The binder covered a loop-rich surface of a NUDIX domain-containing protein from Streptomycetaceae, where tryptophans and charged side chains surrounded a hydrophobic patch of strands. It was a minibinder of 67 residues with three helices. All structures and binding outcomes described here were computed predictions, not measurements.

Target sequence: MSKPWMPREEFVKTLPRALHGCGVLLFDPVGRLLLLHDSYSESRAAQGWPQRWWAPGGLLDAGEAPVDGARRELLEETGLRMDGPLVPIGVDFLPPAEGWPPVTTYFFCGGALTWQQVESITLSEEHDDHQFRQLSEWEDPLSSTMHGRLTALVAAHATGRQVILHCGRPM

Starting binder: ESDYYSENQRTFLRLARELMDNGTKEDMKKLRKFLKEHPDEQDEMFDLPHPFQSPFIKALNKFGDED

Computed backbone of the complex, before any changes:
């Protein structure tokens, strides 16, 4: 007996589910990388919860192309309007585990900001700080996985290549 | 099939899922205790960009500062 016929809406619900995100690497005019700091309440920060630094980005909206999500998240999180092309530099795949779906994150590079753009950064309430640092100076604040991910993405951009990562590591 | 997650990362993901599914103070206490027991690995656990970032942060904030 072959699979029973089902209506299109039922069939679609049987398909695998995954989440998609985006991230944007941006630099100041002297080549320092921008990361944003997730906010906590003051009392929770005092409890020693880990500090999260991340590139501007987030989950895609329904039907949203990755580059459009990257522009939207950048505007929402920093106030920066990036109308020019964003260069795709890689994809990071996180496998499913413990009932969580897999996540695929599309990374773009927007290049160097002007100093006017740097000065204009206005964070949303989801972030309470932003910093520009050389990649080597990001090593201490980040997990080794996150620093490795950024290292691979920056290297791909510098050589005009794209990278596929699994949990932040090159294949 | 390769296992990309450490045993502790898998435990973190399970505890986070249970907190989001049930939303109880007991779930939050289990998660806090596990994190305190593994201080050197917290950065790797919170680096996981699963879709619970915003709802997970909201769940963490919901329970306040429970001594």
């Amino acid at each position: 007996m072959s699979k029973p016929w089902m209506p299109r809406e039922e069939f679609v619900k049987t398909l695998p589910r995954a989440l998609h995100g985006c991230g944007v690497l941006l630099f100041d005019p002297v080549g320092r990388l921008l990361l944003l700091h997730d906010s906590y309440s003051e009392s929770r920060a005092a409890q020693g919860w880990p500090q999260r630094w991340w590139a501007p980005g987030g989950l895609l909206d329904a039907g949203e192309a990755p580059v459009d999500g990257a522009r939207r998240e950048l505007l929402e999180e920093t106030g920066l309007r990036m109308d020019g092309p964003l260069v795709p530099i890689g994809v990071d795949f996180l496998p499913p585990a413990e009932g969580w779906p897999p996540v695929t994150t599309y990374f773009f590079c927007g290049g160097a900001l002007t100093w006017q753009q740097v000065e204009s950064i206005t964070l949303s309430e989801e972030h309470d700080d932003h910093q520009f640092r050389q990649l080597s100076e990001w090593e201490d604040p980040l997990s080794s996985t996150m620093h490795g991910r950024l290292t691979a993405l920056v290297a791909a951009h510098a050589t005009g290549r794209q990278v596929i990562l699994h949990c932040g590591r090159p294949m | 099939e390769s296992d990309y997650y450490s045993e502790n990362q898998r435990t973190f993901l399970r505890l986070a899922r249970e907190l989001m599914d049930n939303g109880t103070k007991e779930d939050m206490k289990k998660l806090r205790k596990f994190l305190k027991e593994h201080p050197d690995e917290q950065d790797e656990m919170f680096d996981l960009p699963h879709p619970f970032q915003s709802p997970f942060i909201k769940a963490l904030n919901k329970f306040g500062d429970e001594d």

The binder's first helix lay against target Glu98 and Trp100, its second against target Trp49, and its third across the strands and neighbouring loops. Each step swapped several binder residues in the reference, meaning the best design up to that point.

In the starting binder, p.Arg14Lys + p.Pro49Phe + p.Phe52Leu boosted predicted binding and gave a new reference. Binder Leu52 kept the old contact with target Trp100 and added Leu19 and Leu59, suggesting that a branched aliphatic side chain suited this hydrophobic patch. Position 49 traded target Trp54 and Leu94 for Trp100, while position 14 stayed against target Glu98. The binder also shifted, and no single swap could be credited.

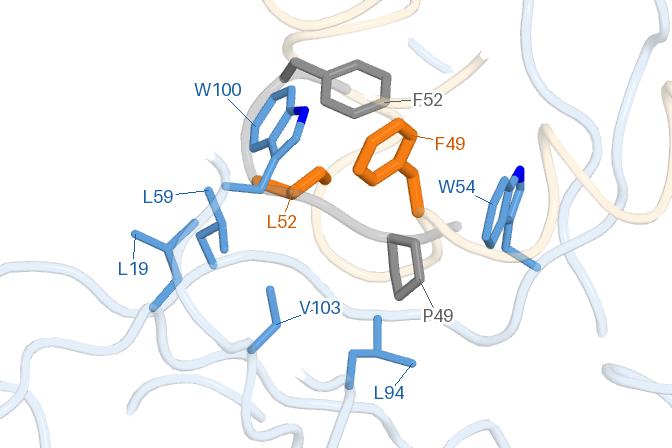
The p.Pro49Phe + p.Phe52Leu swaps near target Leu19, Leu59 and Trp100, with old side chains gray, new ones orange and target residues blue. In every panel, a dashed line is a polar contact in that particular model; a bond that most other predictions lack is treated as absent in the text.

Applied to this reference, p.Arg17Tyr + p.His50Ile + p.Ile57Arg was predicted to be highly detrimental. Binder Tyr17 lacked arginine's hydrogen bond to the backbone of target Glu98, and Ile50 touched target Arg149 in place of Phe107. Binder Arg57 gained a salt bridge with target Asp38, but an attractive new charge pair did not rescue the combination.

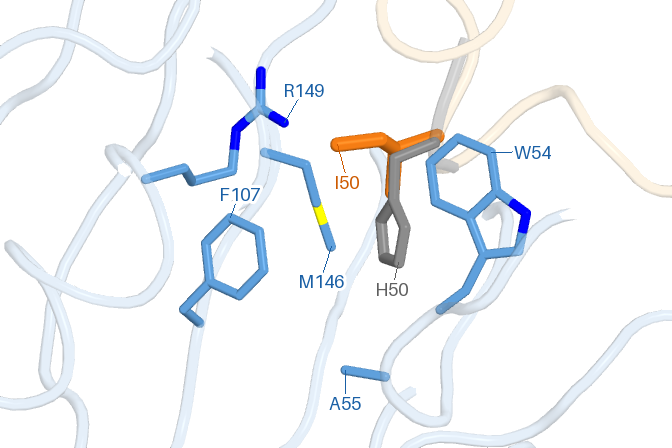
The p.His50Ile swap among target Trp54, Phe107, Met146 and Arg149.

The next step, p.Arg10His + p.Lys14Ser + p.Arg32Gln, appeared to leave modelled binding about the same, so the reference stood. At target Glu98, binder His10 replaced a salt bridge with a hydrogen bond and Ser14 stayed in contact. Binder Arg17 took up a salt bridge there, perhaps compensating. Position 32 moved from target Trp49 to Gln47.

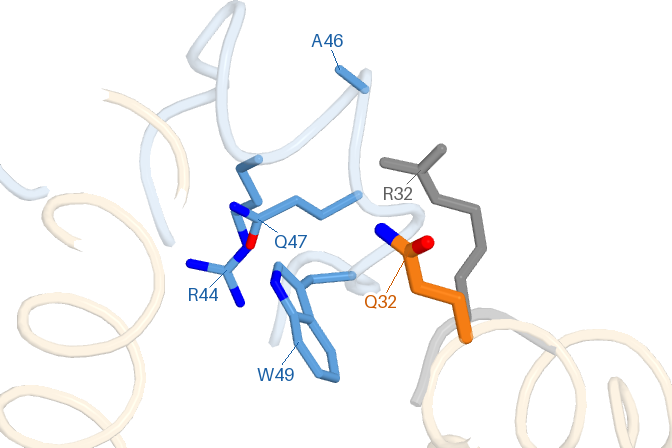
The p.Arg32Gln swap beside target Arg44, Gln47 and Trp49.

With p.Met28His + p.Pro51Ser + p.Gly64Glu, computed target engagement fell below that of the reference. Binder Ser51 hydrogen-bonded to target Thr105, and Glu64 to target Ser43 and Gln47. However, positions 28 and 51 gave up their packing against target Trp49 and Val103, respectively. Polar groups must shed water to pair up, so the new bonds may not have repaid that loss.

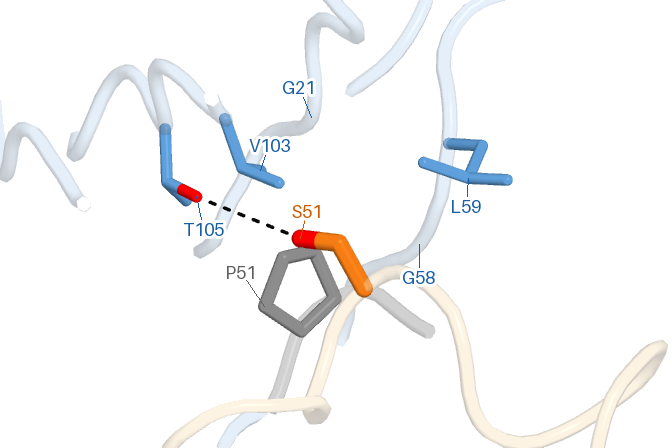
The p.Pro51Ser swap near target Leu59, Val103 and Thr105.

The modelled interaction between the target and the p.Arg10Tyr + p.Phe63Asp + p.Asp67Glu variant suffered. Binder Tyr10 rested on target Ala97 instead of pairing with Glu98, and position 67 lost its hydrogen bond to target Gln47. Neither new acidic residue found a lasting partner, and the binder changed position.

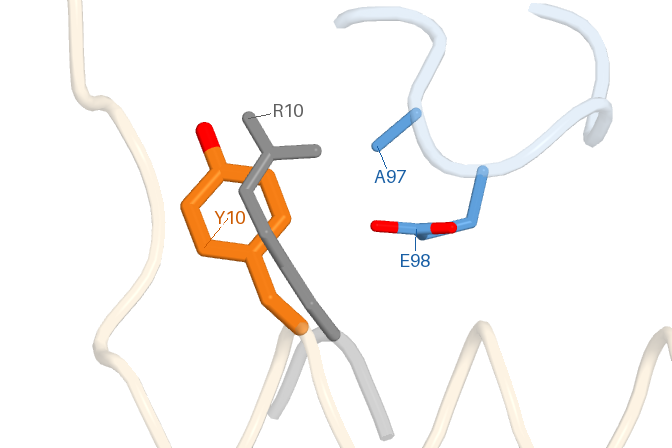
The p.Arg10Tyr swap beside target Ala97 and Glu98.

The variant p.Arg32Val + p.Phe46Asp + p.Ser54Glu showed a large loss of predicted affinity. The ring of binder Phe46 had lain against target Trp49, Pro50 and Arg52, whereas the small, charged aspartate only grazed Arg52. Binder Ser54 had hydrogen-bonded to target Glu126, and glutamate there brought two negative charges together. Lost packing and repulsion plausibly both contributed.

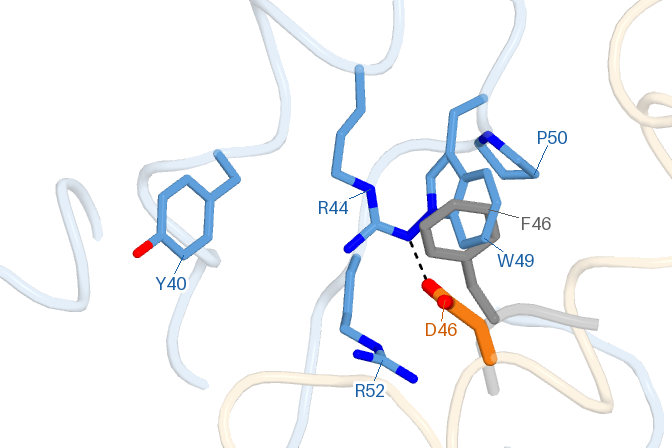
The p.Phe46Asp swap near target Trp49, Pro50 and Arg52.

In the same reference, p.Arg17Met + p.Gln42Leu + p.Pro51Leu sharply reduced predicted binding. Binder Met17 could not donate the hydrogen bond to target Glu98's backbone, and Leu42 let go of target Pro50. The bulkier Leu51 met target Gly58, Leu59 and Thr105 instead of Val103. The binder moved, and its Met28 and Leu31 came off target Trp49.

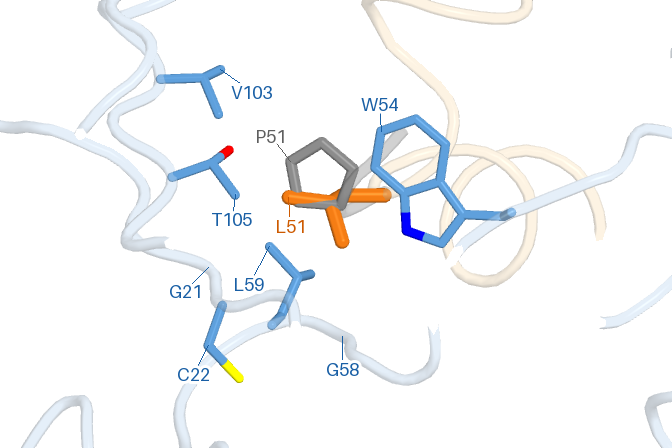
The p.Pro51Leu swap among target Gly58, Leu59, Val103 and Thr105.

The combination p.Ile57Leu + p.Gly64Tyr + p.Asp67Gln was predicted to be roughly neutral and was not kept. Position 57 left target Asp38 and Tyr40 for Arg44, and position 67 lost its bond to target Gln47. Binder Tyr64 gained packing against target Ser43 and Ala46, which may have balanced the losses as the binder resettled.

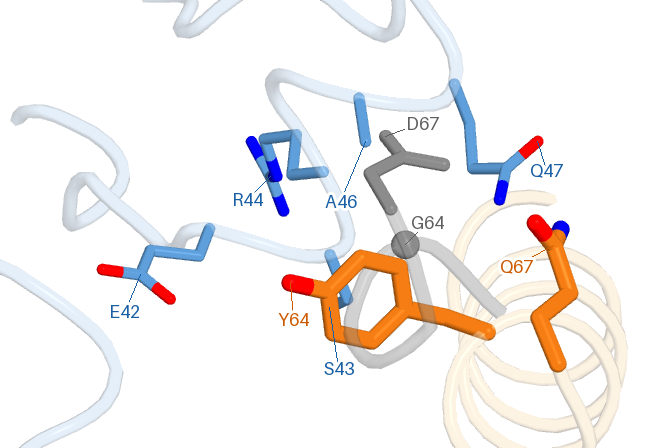
The p.Gly64Tyr + p.Asp67Gln swaps near target Ser43, Ala46 and Gln47.

Introducing p.Phe46Met + p.Asp47Tyr + p.His50Phe appeared to impair modelled binding. Binder Met46 retained phenylalanine's partners, pointing suspicion elsewhere. Binder Tyr47 forfeited aspartate's salt bridge with target Arg52 and its hydrogen bonds to target Ser143, while Phe50 no longer reached target Phe107.

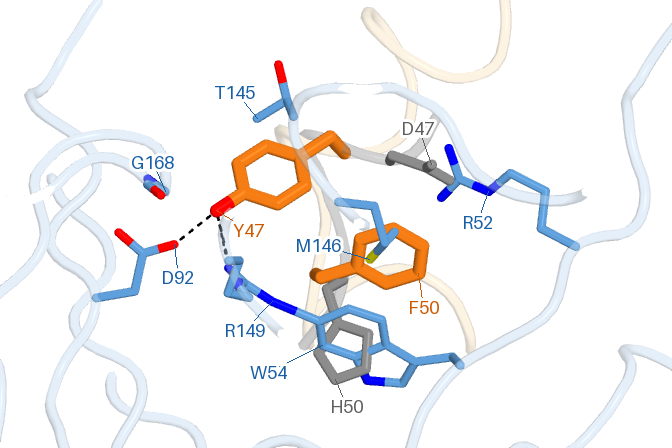
The p.Asp47Tyr + p.His50Phe swaps near target Arg52, Trp54 and Met146.

After p.Arg32Lys + p.Leu52Tyr + p.Gln53Arg, predicted engagement was comparable to that of the reference, which stayed in place. Binder Lys32 still touched target Trp49, Tyr52 still touched target Leu19 and Trp100, and Arg53 still touched target Trp54. Preserving this packing probably made the swaps tolerable.

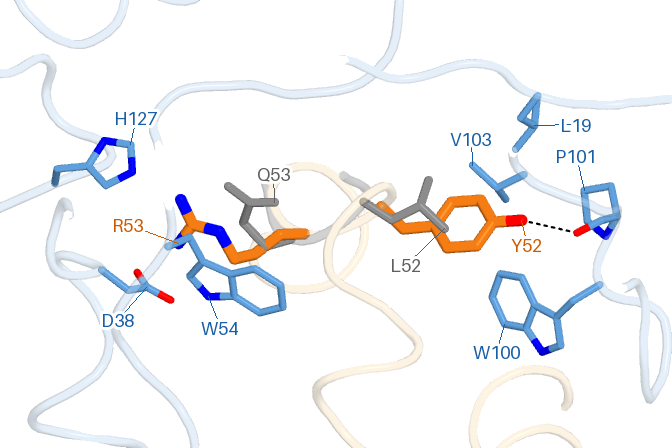
The p.Leu52Tyr + p.Gln53Arg swaps among target Leu19, Trp54 and Trp100.

The computed interaction with the p.Arg10Gln + p.Gln53Phe + p.Leu60Met variant was essentially unaffected, and the reference held. Position 10 lost its salt bridge to target Glu98, but binder Arg17 again supplied one. Binder Phe53 exchanged target Trp54 for Trp49 and Trp100, and Met60 remained on target Trp49, apparently an even trade overall.

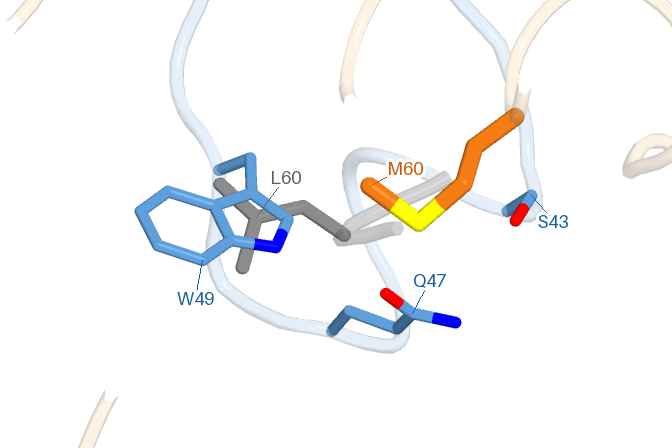
The p.Leu60Met swap near target Gln47 and Trp49, with the old binder superimposed on the new pose.

For p.Tyr5Ser + p.Arg10Val + p.Gly64Ser, the result was a steep loss of predicted affinity. Binder Tyr5 had nestled against target Pro95, Ala97 and Cys167 and hydrogen-bonded to Pro95's backbone. Serine kept none of this, and neighbouring binder Tyr4 lost target His166. Since positions 10 and 64 had tolerated other swaps, the missing ring was the likeliest cause.

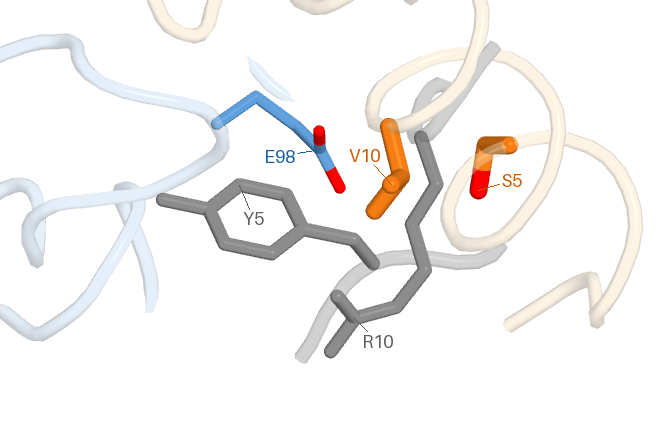
The p.Tyr5Ser + p.Arg10Val swaps and target Glu98, with the old binder superimposed on the new pose.

In the reference, p.Arg10Asn + p.Asp47Ser + p.Ser54Ala weakened predicted binding. Each swap removed polar interactions: position 10 with target Glu98, position 47 with target Arg52 and Ser143, and position 54 with target Glu126. Binder Arg17 again paired with target Glu98, so the latter two swaps seemed more likely to be responsible.

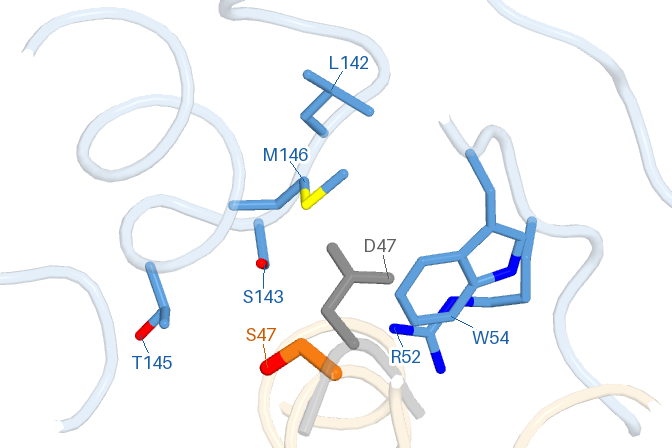
The p.Asp47Ser swap beside target Arg52, Ser143 and Met146.

Applied together, p.Tyr5Leu + p.Phe49Ala + p.Ser54Thr were predicted to be very harmful to binding. Binder Leu5 only brushed target Ala97 and Cys167, suggesting that hydrophobicity alone could not replace tyrosine. Binder Ala49 fell short of target Trp100, and Thr54, despite its hydroxyl, missed the hydrogen bond to target Glu126.

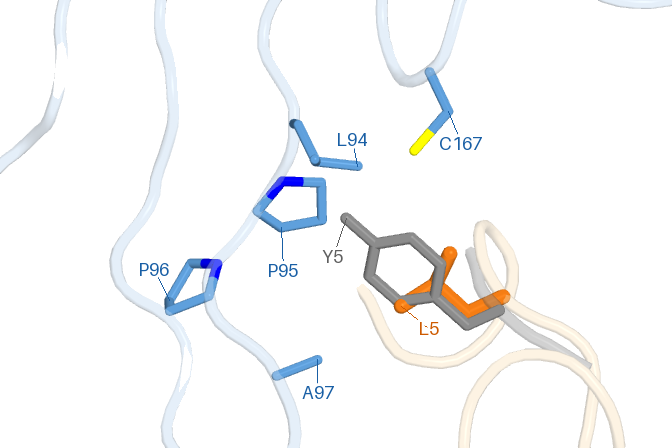
The p.Tyr5Leu swap near target Pro95, Ala97 and Cys167.

The step p.Phe49Pro + p.His50Phe + p.Leu52Asn appeared to impair computed binding. Polar binder Asn52 left target Leu19, Leu59 and Trp100 for Trp54 and a hydrogen bond to Asp38. In the rearranged complex, binder Phe50 took over part of the vacated patch but abandoned histidine's partners, and Pro49 lost target Trp100.

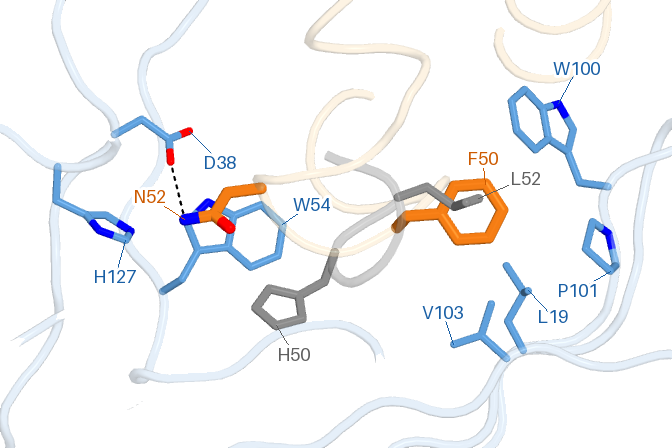
The p.His50Phe + p.Leu52Asn swaps near target Leu19, Asp38 and Trp100, with the old binder superimposed on the new pose.

The effect of p.Met28Val + p.Leu31Gln + p.Phe63Gln was to lower predicted engagement. Binder Met28 and Leu31 had both leaned on target Trp49, whereas none of the new residues held a stable contact. Valine was probably too short, and glutamine too polar, to cover that ring.

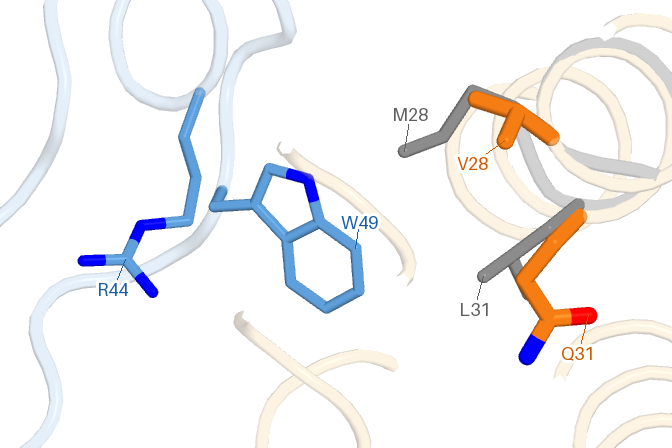
The p.Met28Val + p.Leu31Gln swaps near target Arg44 and Trp49.

The predicted interaction with the p.Leu13Val + p.Asp43Asn + p.Asp47Asn variant suffered badly. The binder could not be placed reliably, so no new contacts could explain the result. In the reference, binder Leu13 had touched target Glu98 and Trp100, and both aspartates had formed salt bridges with target Arg52, which neutral asparagines could not reproduce.

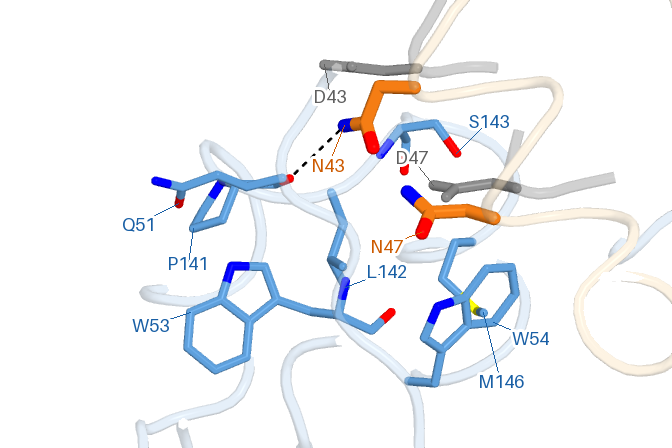
The p.Asp43Asn + p.Asp47Asn swaps with target Trp54, Ser143 and Met146.

The variant p.Lys14Arg + p.Arg32Lys + p.Leu60Ile brought a gain in predicted affinity and became the reference. Binder Ile60 kept leucine's contact with target Trp49 and its backbone hydrogen bond to target Arg44, while adding packing against target Tyr40 and Arg44. Binder Lys32 stayed on target Trp49 without crowding the positive charge of target Arg44, and the restored Arg14 still touched target Glu98. Lysine at 32 had also appeared in a neutral step, making isoleucine's fit an appealing but unproven explanation.

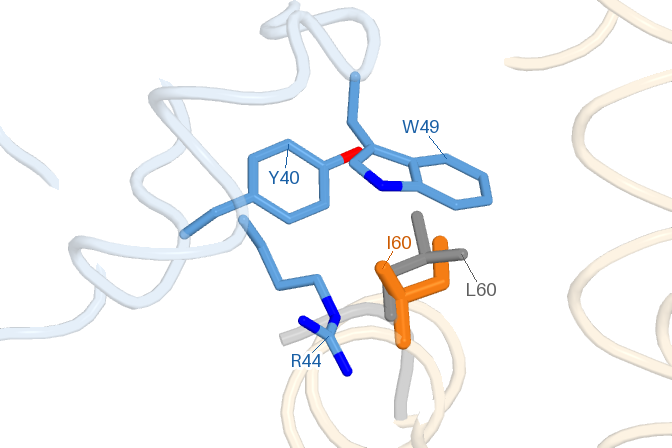
The p.Leu60Ile swap among target Tyr40, Arg44 and Trp49.

In this new reference, p.Tyr4Asn + p.Tyr5Met + p.Asp65Ser greatly reduced predicted binding. Binder Asn4 lost the packing against target Pro95 and Cys167. Binder Met5 touched target Leu94, Pro95 and Ala97 but lacked tyrosine's hydrogen bond and its contact with target Cys167. Position 65 hardly met the target in either form, so the tyrosines probably mattered most.

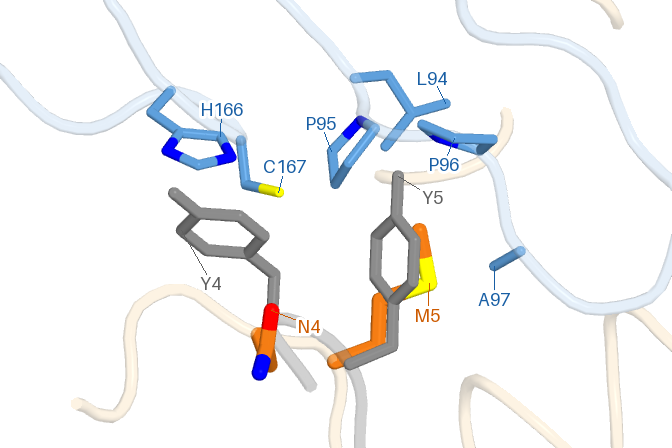
The p.Tyr4Asn + p.Tyr5Met swaps near target Pro95, Ala97 and Cys167.

The best design overall carried p.Arg32Lys + p.Pro49Phe + p.Phe52Leu + p.Leu60Ile, position 14 having returned to arginine. It was predicted to bind far better than the starting binder, with a confidently modelled interface.

Final binder: ESDYYSENQRTFLRLARELMDNGTKEDMKKLKKFLKEHPDEQDEMFDLFHPLQSPFIKAINKFGDED

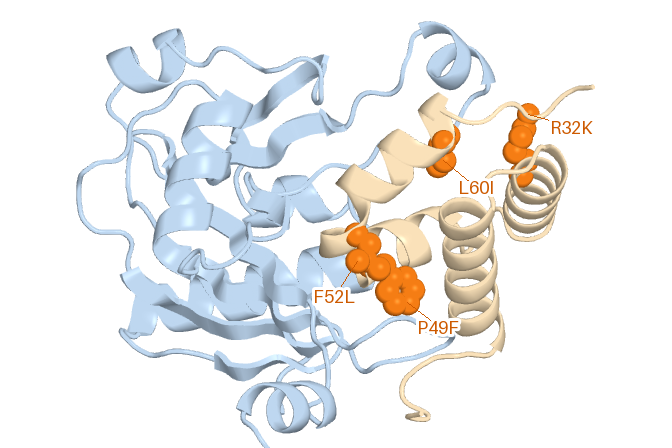
The final complex, with the target pale blue, the binder pale orange and side chains that differ from the start as orange spheres.

Because swaps always came in groups, the preferences of individual positions remained inferences. The predictions favored tyrosine at binder position 5, against target Pro95 and Cys167, and arginine at 17, bonded to target Glu98's backbone. They favored aspartate at 47, between target Arg52 and Ser143, and serine at 54, near target Glu126. Around target Trp49 and Pro50, they preferred sizeable nonpolar side chains at binder positions 28, 31 and 46, with isoleucine at 60 reaching target Tyr40 and lysine at 32 staying clear of target Arg44.

At the central hydrophobic patch, the predictions favored binder His50 and Pro51, with a hydrophobic side chain at 52 against target Trp100. Binder Phe49 belonged to the favored combination, although it held no steady contact in the final model. Binder positions 10, 14 and 53 were more forgiving. The changes to avoid were removing the tyrosines near the binder's N-terminus, neutralizing its acids beside target Arg52, placing an acid next to target Glu126, and trading hydrophobic packing for new polar contacts.